Researcher: Which surface does this nanobody cover on its target, an AMP-binding protein from Xenorhabdus bovienii?

The target sequence is SVLRENYQQQHHKPMPVNTLIALYLDRSLEMVISILAVLKAGGAYVPISPEYPPERVDFILQDSQTPCILTQQRYLAALAEYTRSLSDRPILIAAD

The starting nanobody is EVQLVESGGGLVQAGGSLRLSCVASGITDDDNIMAWYRQPPGNERDWVATILGERTSYADSVKGRFTVSRDNAKNTLYLQMNSLEPEDTATYYCWDLSNLIWGQGTLVTVSS

Here is the predicted structure of the unmutated complex.
């Protein structure tokens, strides 16, 4: 809980080095561009295939504690559902 | 410390236009992802548009009417809003990936 509380406080400040940003994207140019943007911002990324079963997506999102999911427009509704129960909901942004 | 300040909101009649600005005080990267969101009264914040480098994307509800652009020399993100409708009434926020920050928002009210 202490680590969770510290992470939540850091979540409202400039991105710390090695912040994990989730990439929920089809294999595409958008994925490559998103990877480069995250690395250039000083963060790290965790890819989540849209083909993963819901339980695996849930696990990755909970384990990563990501502040942001870079995704595609068609996935915004599904991701809103996946993240509704998280105590610190990530920001959803479409790259296409 | 980087801050984002939105401006350009106001009252406009349906069919009208507004141009919103988001000025970043501090260093921003040309390739960073920035976005516009909006929060209609009594509702959650919704994604509106994204810019990454020269690539742009838009929510279906604003496509063809809104244009996002960036002037890196001025560290400013713009949202040109045309053919405004009453349902576009909201507080508009800019957001920056590199710093994981929101601006304070600017209110747009579209009267019928």
């Amino acid at each position: 809980s202490v680590l969770r509380e510290n992470y939540q406080q850091q979540h409202h400040k400039p991105m710390p080095v090695n912040t994990l940003i989730a990439l929920y994207l089809d294999r595409s140019l958008e994925m490559v561009i998103s990877i480069l943007a995250v690395l250039k911002a000083g963060g790290a990324y965790v890819p989540i295939s849209p083909e993963y079963p819901p339980e695996r997506v849930d696990f990755i999102l909970q384990d990563s504690q990501t502040p942001c999911i870079l995704t595609q427009q068609r996935y915004l509704a599904a991701l809103a559902e996946y993240t509704r129960s998280l105590s610190d909901r990530p920001i959803l942004i479409a790259a296409d | 410390e980087v801050q984002l300040v939105e401006s350009g909101g106001g009252l406009v009649q349906a069919g009208g236009s507004l141009r919103l600005s988001c000025v970043a005080s501090g260093i921003t990267d040309d390739d960073n992802i920035m976005a516009w969101y909006r929060q209609p009264p009594g509702n959650e914040r919704d994604w509106v548009a994204t810019i990454l480098g020269e690539r742009t994307s838009y929510a279906d509800s604003v496509k063809g009417r809104f244009t996002v652009s960036r002037d890196n020399a001025k560290n400013t993100l713009y949202l040109q809003m045309n053919s405004l409708e009453p349902e576009d009434t909201a507080t508009y926020y800019c957001w920056d990936l590199s710093n994981l920050i929101w601006g304070q928002g600017t209110l747009v009210t579209v009267s019928s």

Modeller: It covers a largely hydrophobic patch formed by the target's helix from E30 to A41 and strand from I91 to A94, with Q73 and several loops around it. Numbering is sequential along each chain, with no antibody scheme. All structures and effects on binding here are computed estimates, untested by experiment.

Researcher: In the first trial, how does D29S+Y58T fare against the starting design?

Modeller: It is predicted to fare better, and becomes the parent sequence. In CDR1, D29 only grazes target K40, and serine has no lasting contact. CDR2 position 58 keeps its backbone hydrogen bond to target Q73. Elsewhere, binder I33, L52 and L97 gain packing against target V38, L70 and I21, respectively. The nanobody may sit more snugly, though neither substitution can be credited alone.

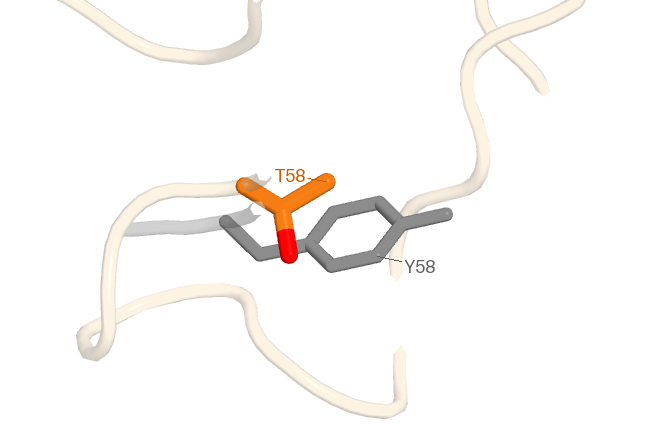
Y58T, with no target residue near enough to draw; close-ups show old side chains gray, new ones orange and target residues blue. In every panel, a dashed line is a polar contact in that particular model; the discussion ignores those that don't recur across predictions.

Researcher: Before I order I101T, does it hurt binding?

Modeller: No, it is predicted to be essentially neutral, and the parent sequence stays. I101 in CDR3 merely brushes target H12, and threonine makes no steady contact, so there is probably little to lose.

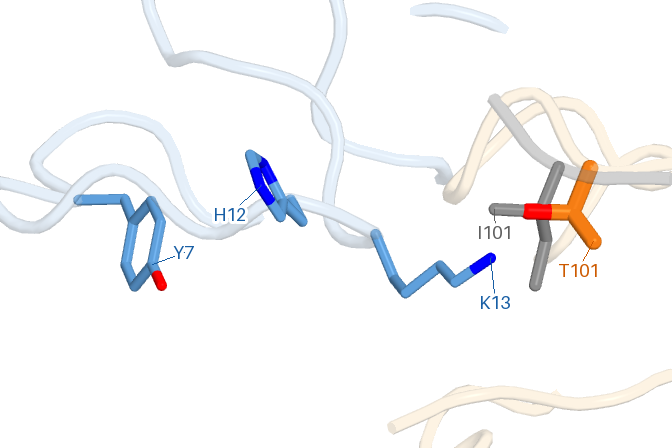
I101T beside target Y7, H12 and K13.

Researcher: Is R55E+I101L likely to gain or lose affinity?

Modeller: It is likely to lose a great deal, and no reliable binding arrangement emerges. R55 in CDR2 forms a salt bridge with target E30 and lies against target I33. Glutamate would put like charges together. Since position 101 tolerates threonine, I suspect R55E, although it isn't isolated.

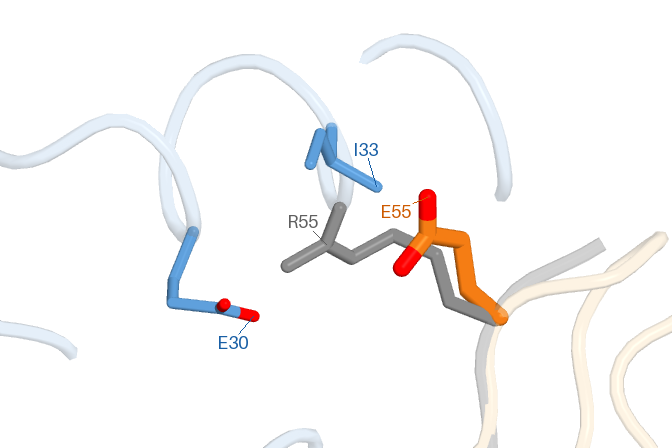
R55E overlaid on the parent's pose, with target E30 and I33.

Researcher: Tell me plainly whether L52Y+R55G helps or harms.

Modeller: It harms predicted binding badly, leaving no convincing pose. L52 in CDR2 rests on target I33, A37 and L70, where tyrosine may be too bulky. Glycine also removes the arginine that pairs with target E30. Either could be responsible.

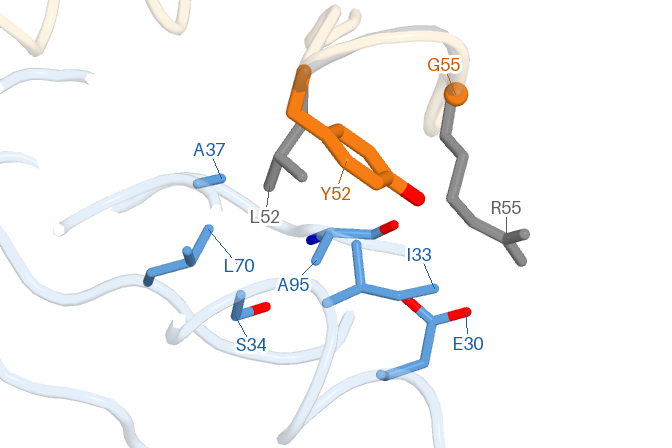
L52Y+R55G overlaid on the parent's pose, with target E30, I33, A37 and L70.

Researcher: How does T58S+A59R compare with the parent sequence?

Modeller: About equally in the prediction, so it isn't kept. Serine preserves the bond to target Q73, which uses the binder's backbone. Next door in CDR2, arginine only skims Q73, as alanine does. Binder D31 stops packing against target K40, at no evident cost.

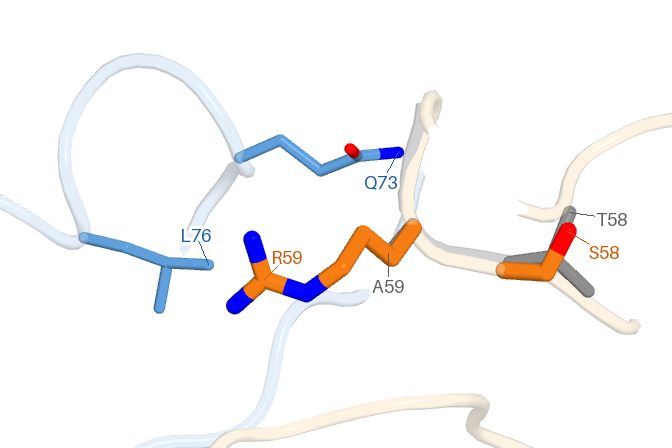
T58S+A59R near target Q73 and L76.

Researcher: Would ordering L52N+L100I cost me any binding?

Modeller: Yes, modelled binding suffers greatly, and the nanobody docks differently. Polar N52 holds none of leucine's hydrophobic contacts. In CDR3, L100 lies against target M15 and P67, whereas I100 ends up by target A80, E81 and R84, with a backbone hydrogen bond to R84. Those new contacts probably reflect the shifted pose, and I can't say which substitution causes it.

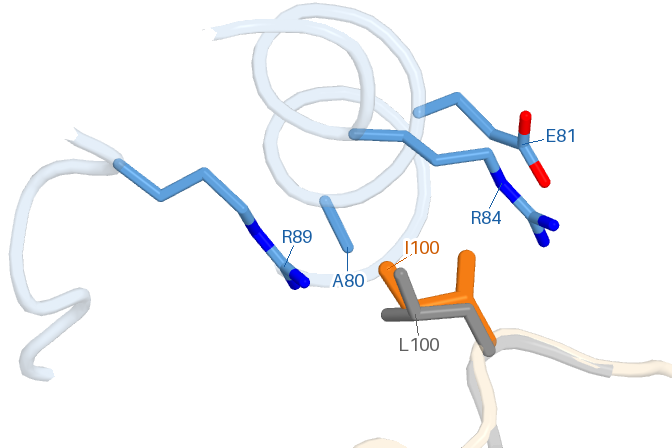
L100I with the old binder overlaid on the new pose, near target A80, E81, R84 and R89.

Researcher: Assess the affinity of T58Y+L97Y.

Modeller: A large loss is expected, with no dependable placement on the target. T58Y restores the starting tyrosine at the position whose backbone bonds to target Q73. L97 in CDR3 nestles against target M15 and I21, where a rigid ring may not fit. This trial can't separate the two effects.

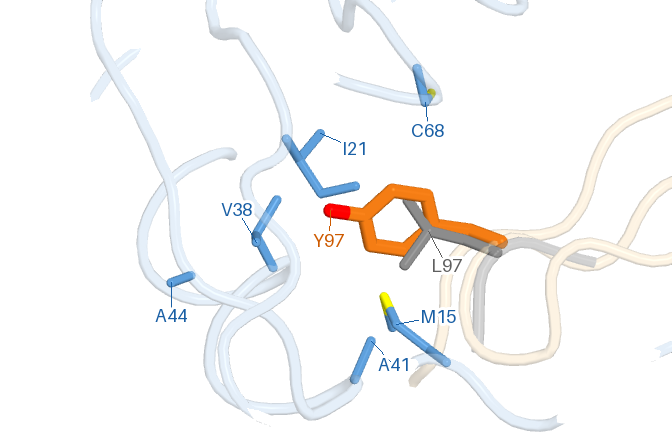
L97Y overlaid on the parent's pose, with target M15, I21, A41 and C68.

Researcher: Does L100Y alone help or harm?

Modeller: It does severe harm in the model, which cannot settle on a pose. Leucine's contact with target M15 and P67 seems to depend on size and shape, and a longer aromatic side chain with a hydroxyl apparently can't replace it.

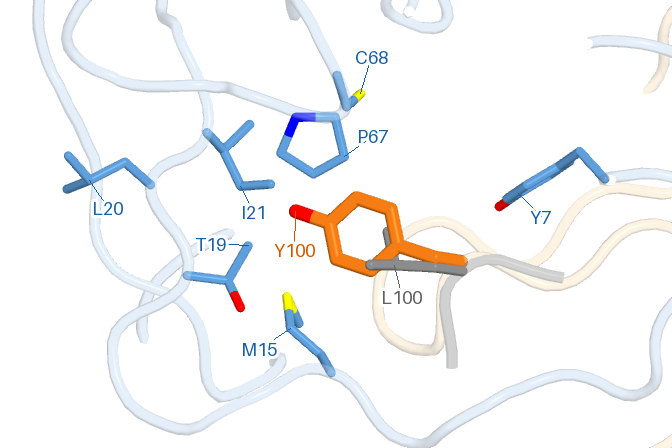
L100Y overlaid on the parent's pose, with target M15, T19, P67 and C68.

Researcher: How does T58D+S98F fare?

Modeller: Worse, by prediction. D58 retains the backbone bond to target Q73. S98 in CDR3 hydrogen-bonds to the backbones of target M15 and A41, while phenylalanine only packs against A41. Binder A35 gains contact with target I93, but binder I33 and L52 lose target V38 and L70. Giving up the hydrogen bonds plausibly hurts, though the aspartate may contribute.

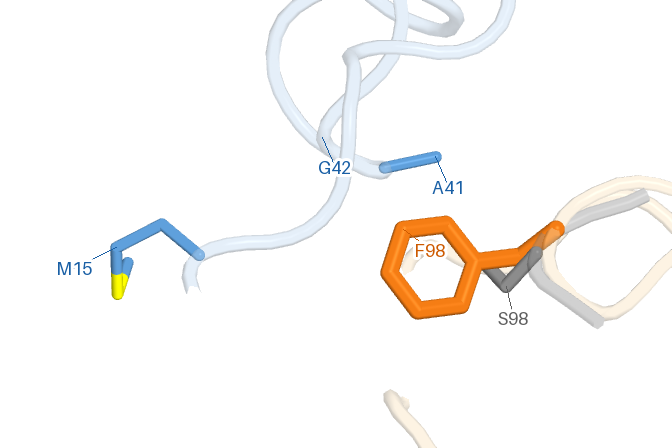
S98F beside target M15, A41 and G42.

Researcher: If I order I33K+T58Y, does binding suffer?

Modeller: Yes, heavily in the prediction, and no credible pose remains. The binder's I33, in CDR1, sits against target A37 and V38. Lysine would bring a charge into that nonpolar spot, a likely penalty, but the tyrosine at 58 clouds the attribution.

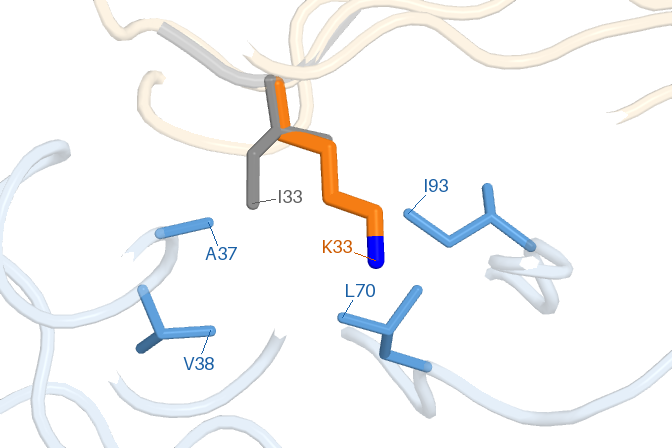
I33K overlaid on the parent's pose, with target A37, V38, L70 and I93.

Researcher: Should A59L+L97M gain or lose affinity?

Modeller: It is likely to gain, and becomes the parent sequence. L59 still hardly reaches target Q73. M97 keeps target I21 and exchanges M15 for I93, perhaps because a flexible chain adapts well to this hydrophobic surface. Binder D60 adds a hydrogen bond to target Q73 and binder A35 packs against target I93, while L52 loses target L70 and S98 loses its bond to target M15. The credit belongs to the pair.

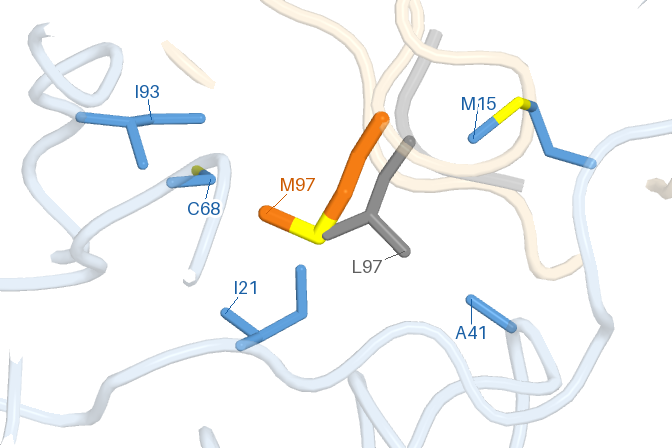
L97M among target M15, I21, A41, C68 and I93.

Researcher: Plainly, does S57V help or harm?

Modeller: It harms predicted binding greatly, with no trustworthy pose. S57 in CDR2 hydrogen-bonds to the backbone of target A94 and fits against target D96. Valine has no hydroxyl, and its branch may crowd the site.

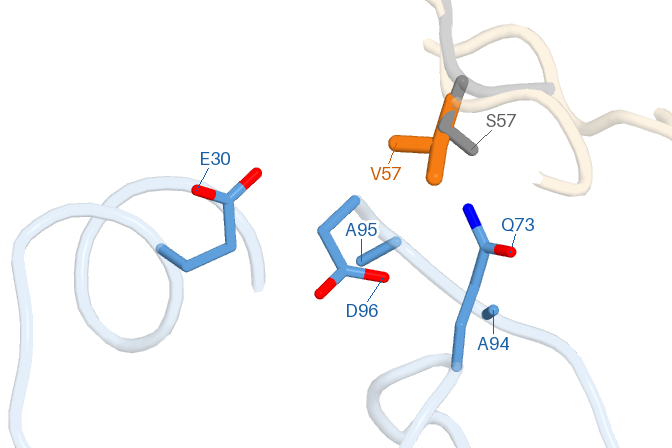
S57V overlaid on the parent's pose, with target A94, A95 and D96.

Researcher: How does S57G fare?

Modeller: Far worse in the model, again without a settled pose. Glycine can't crowd anything, so bulk alone doesn't explain both results. The shared loss of serine's hydroxyl, and presumably its bond to target A94, could.

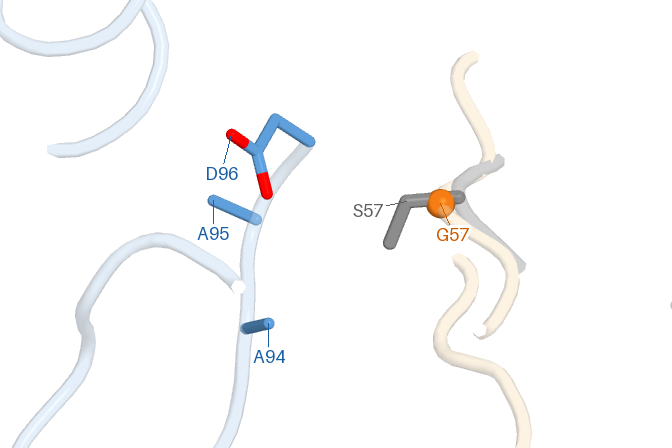
S57G overlaid on the parent's pose, with target A94, A95 and D96.

Researcher: Before S57K goes on the order sheet, does it hurt?

Modeller: Yes, predicted binding falls sharply and the pose is uncertain. Lysine could in principle pair with target D96, but it is probably too long to reproduce serine's close bond to the target backbone.

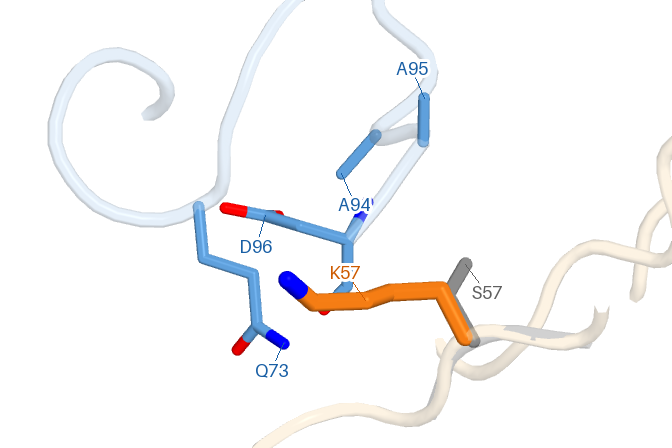
S57K overlaid on the parent's pose, with target Q73, A94, A95 and D96.

Researcher: What do you expect of the affinity of S57R+T58N?

Modeller: A large predicted loss, with no well-defined complex. Asparagine could still offer its backbone to target Q73, while arginine removes the hydroxyl at 57. The preceding trials point toward S57R, though asparagine's share is unknown.

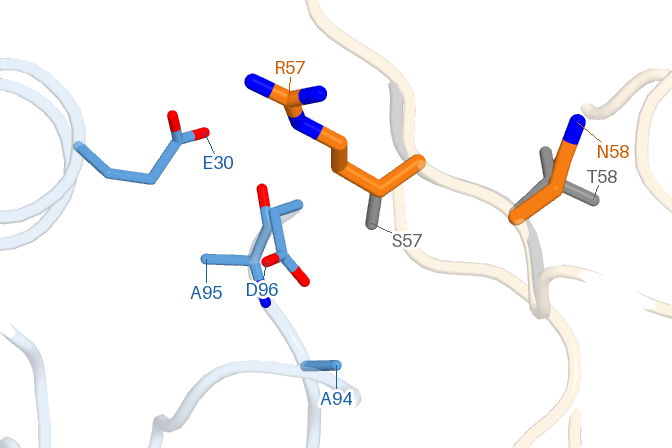
S57R+T58N overlaid on the parent's pose, with target E30, A94, A95 and D96.

Researcher: Does T58Y by itself help or harm?

Modeller: It harms predicted binding, though the complex holds together. The backbone bond to target Q73 survives, and binder M97 loses contact with target I93, so the local contacts offer little explanation. This supports a role for Y58T in the first gain. It also suggests that L97Y and I33K contributed to their much larger losses, although the parent sequence differs here.

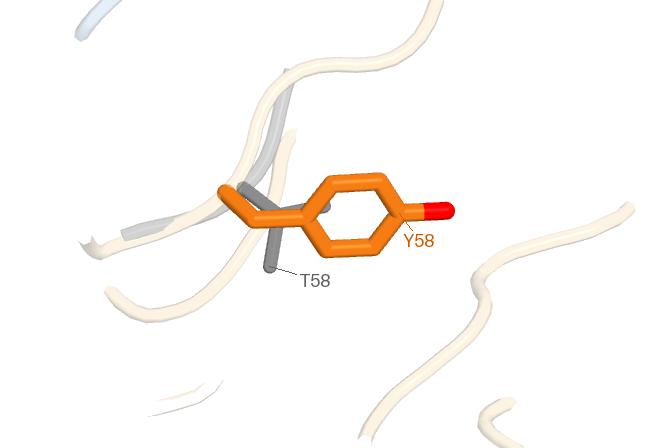
T58Y, with no target residue near enough to draw.

Researcher: How does L52M fare against the parent sequence?

Modeller: It is predicted to fare better, and is carried forward. Leucine and methionine both rest on target A37, and binder M97 loses target I93, so the contacts don't account for the gain. Methionine may simply fit the helix more comfortably. T58Y drops that same I93 contact with the opposite outcome, making it a poor guide.

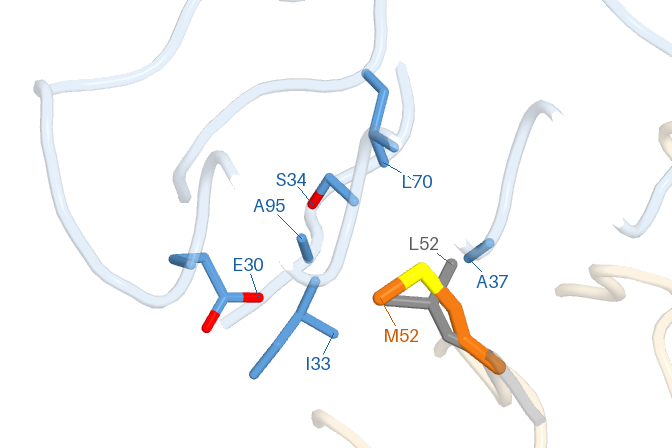
L52M near target I33, S34, A37 and L70.

Researcher: Would L59P hurt binding if I ordered it?

Modeller: Yes, modelled binding suffers, so leucine stays. Both residues only graze target Q73, but neighbouring binder D60 loses one of its hydrogen bonds to Q73. Proline's rigid backbone may hold that aspartate less favourably.

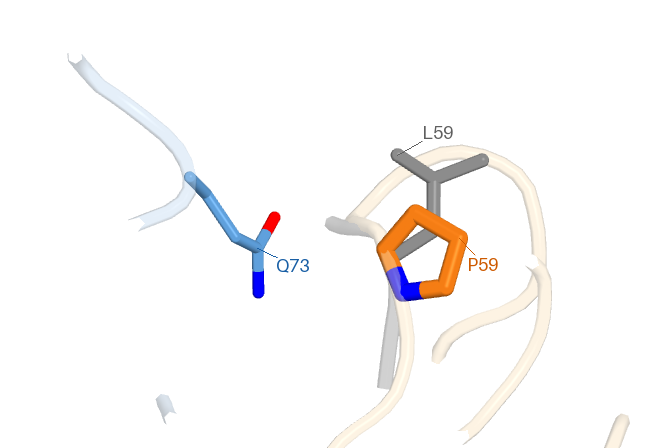
L59P beside target Q73.

Researcher: Which design is best overall?

Modeller: The one carrying D29S+L52M+Y58T+A59L+L97M. It is predicted to bind far better than the start, with a confidently modelled interface.

Its sequence is EVQLVESGGGLVQAGGSLRLSCVASGITSDDNIMAWYRQPPGNERDWVATIMGERTSTLDSVKGRFTVSRDNAKNTLYLQMNSLEPEDTATYYCWDMSNLIWGQGTLVTVSS

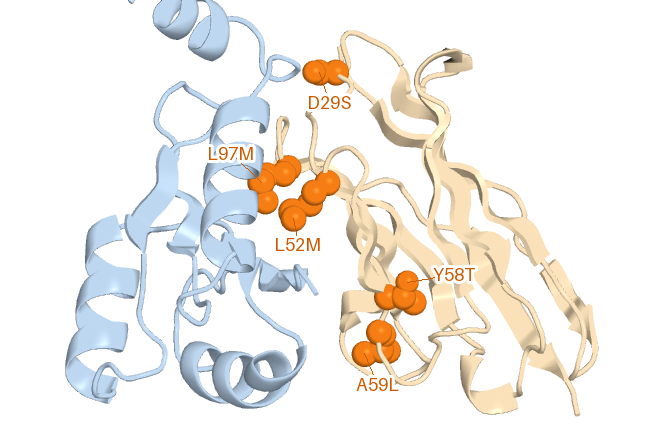
The whole final complex, with the target pale blue, the binder pale orange and side chains that differ from the start as orange spheres.

Researcher: What does this target want from a binder?

Modeller: The predictions favor a closely fitted hydrophobic face with a few precise polar anchors. Binder A35, Y37, W47, T50, W95 and W102 cover the target strand from I91 to A94, and binder E44 pairs with target R89, although no trial varies these. Around them, the models favor aliphatic side chains: binder I33 and M52 against target A37, M97 against target I21, and L100 against target M15 and P67.

The best-supported anchor is binder S57, bonded to the backbone of target A94, since every replacement tried brings a large predicted loss. Binder R55 pairing with target E30 and binder S98 bonding to target M15 and A41 also look worth keeping, on evidence from paired substitutions. Facing target Q73, the models prefer a small threonine or serine at 58, with D60 free to hydrogen-bond. Position 101 seems more forgiving.

The predictions argue against tyrosine at 58 or 100 and proline at 59. Less conclusively, they also disfavor aromatic rings at 52, 97 or 98, asparagine at 52, lysine at 33, and an acid or glycine at 55.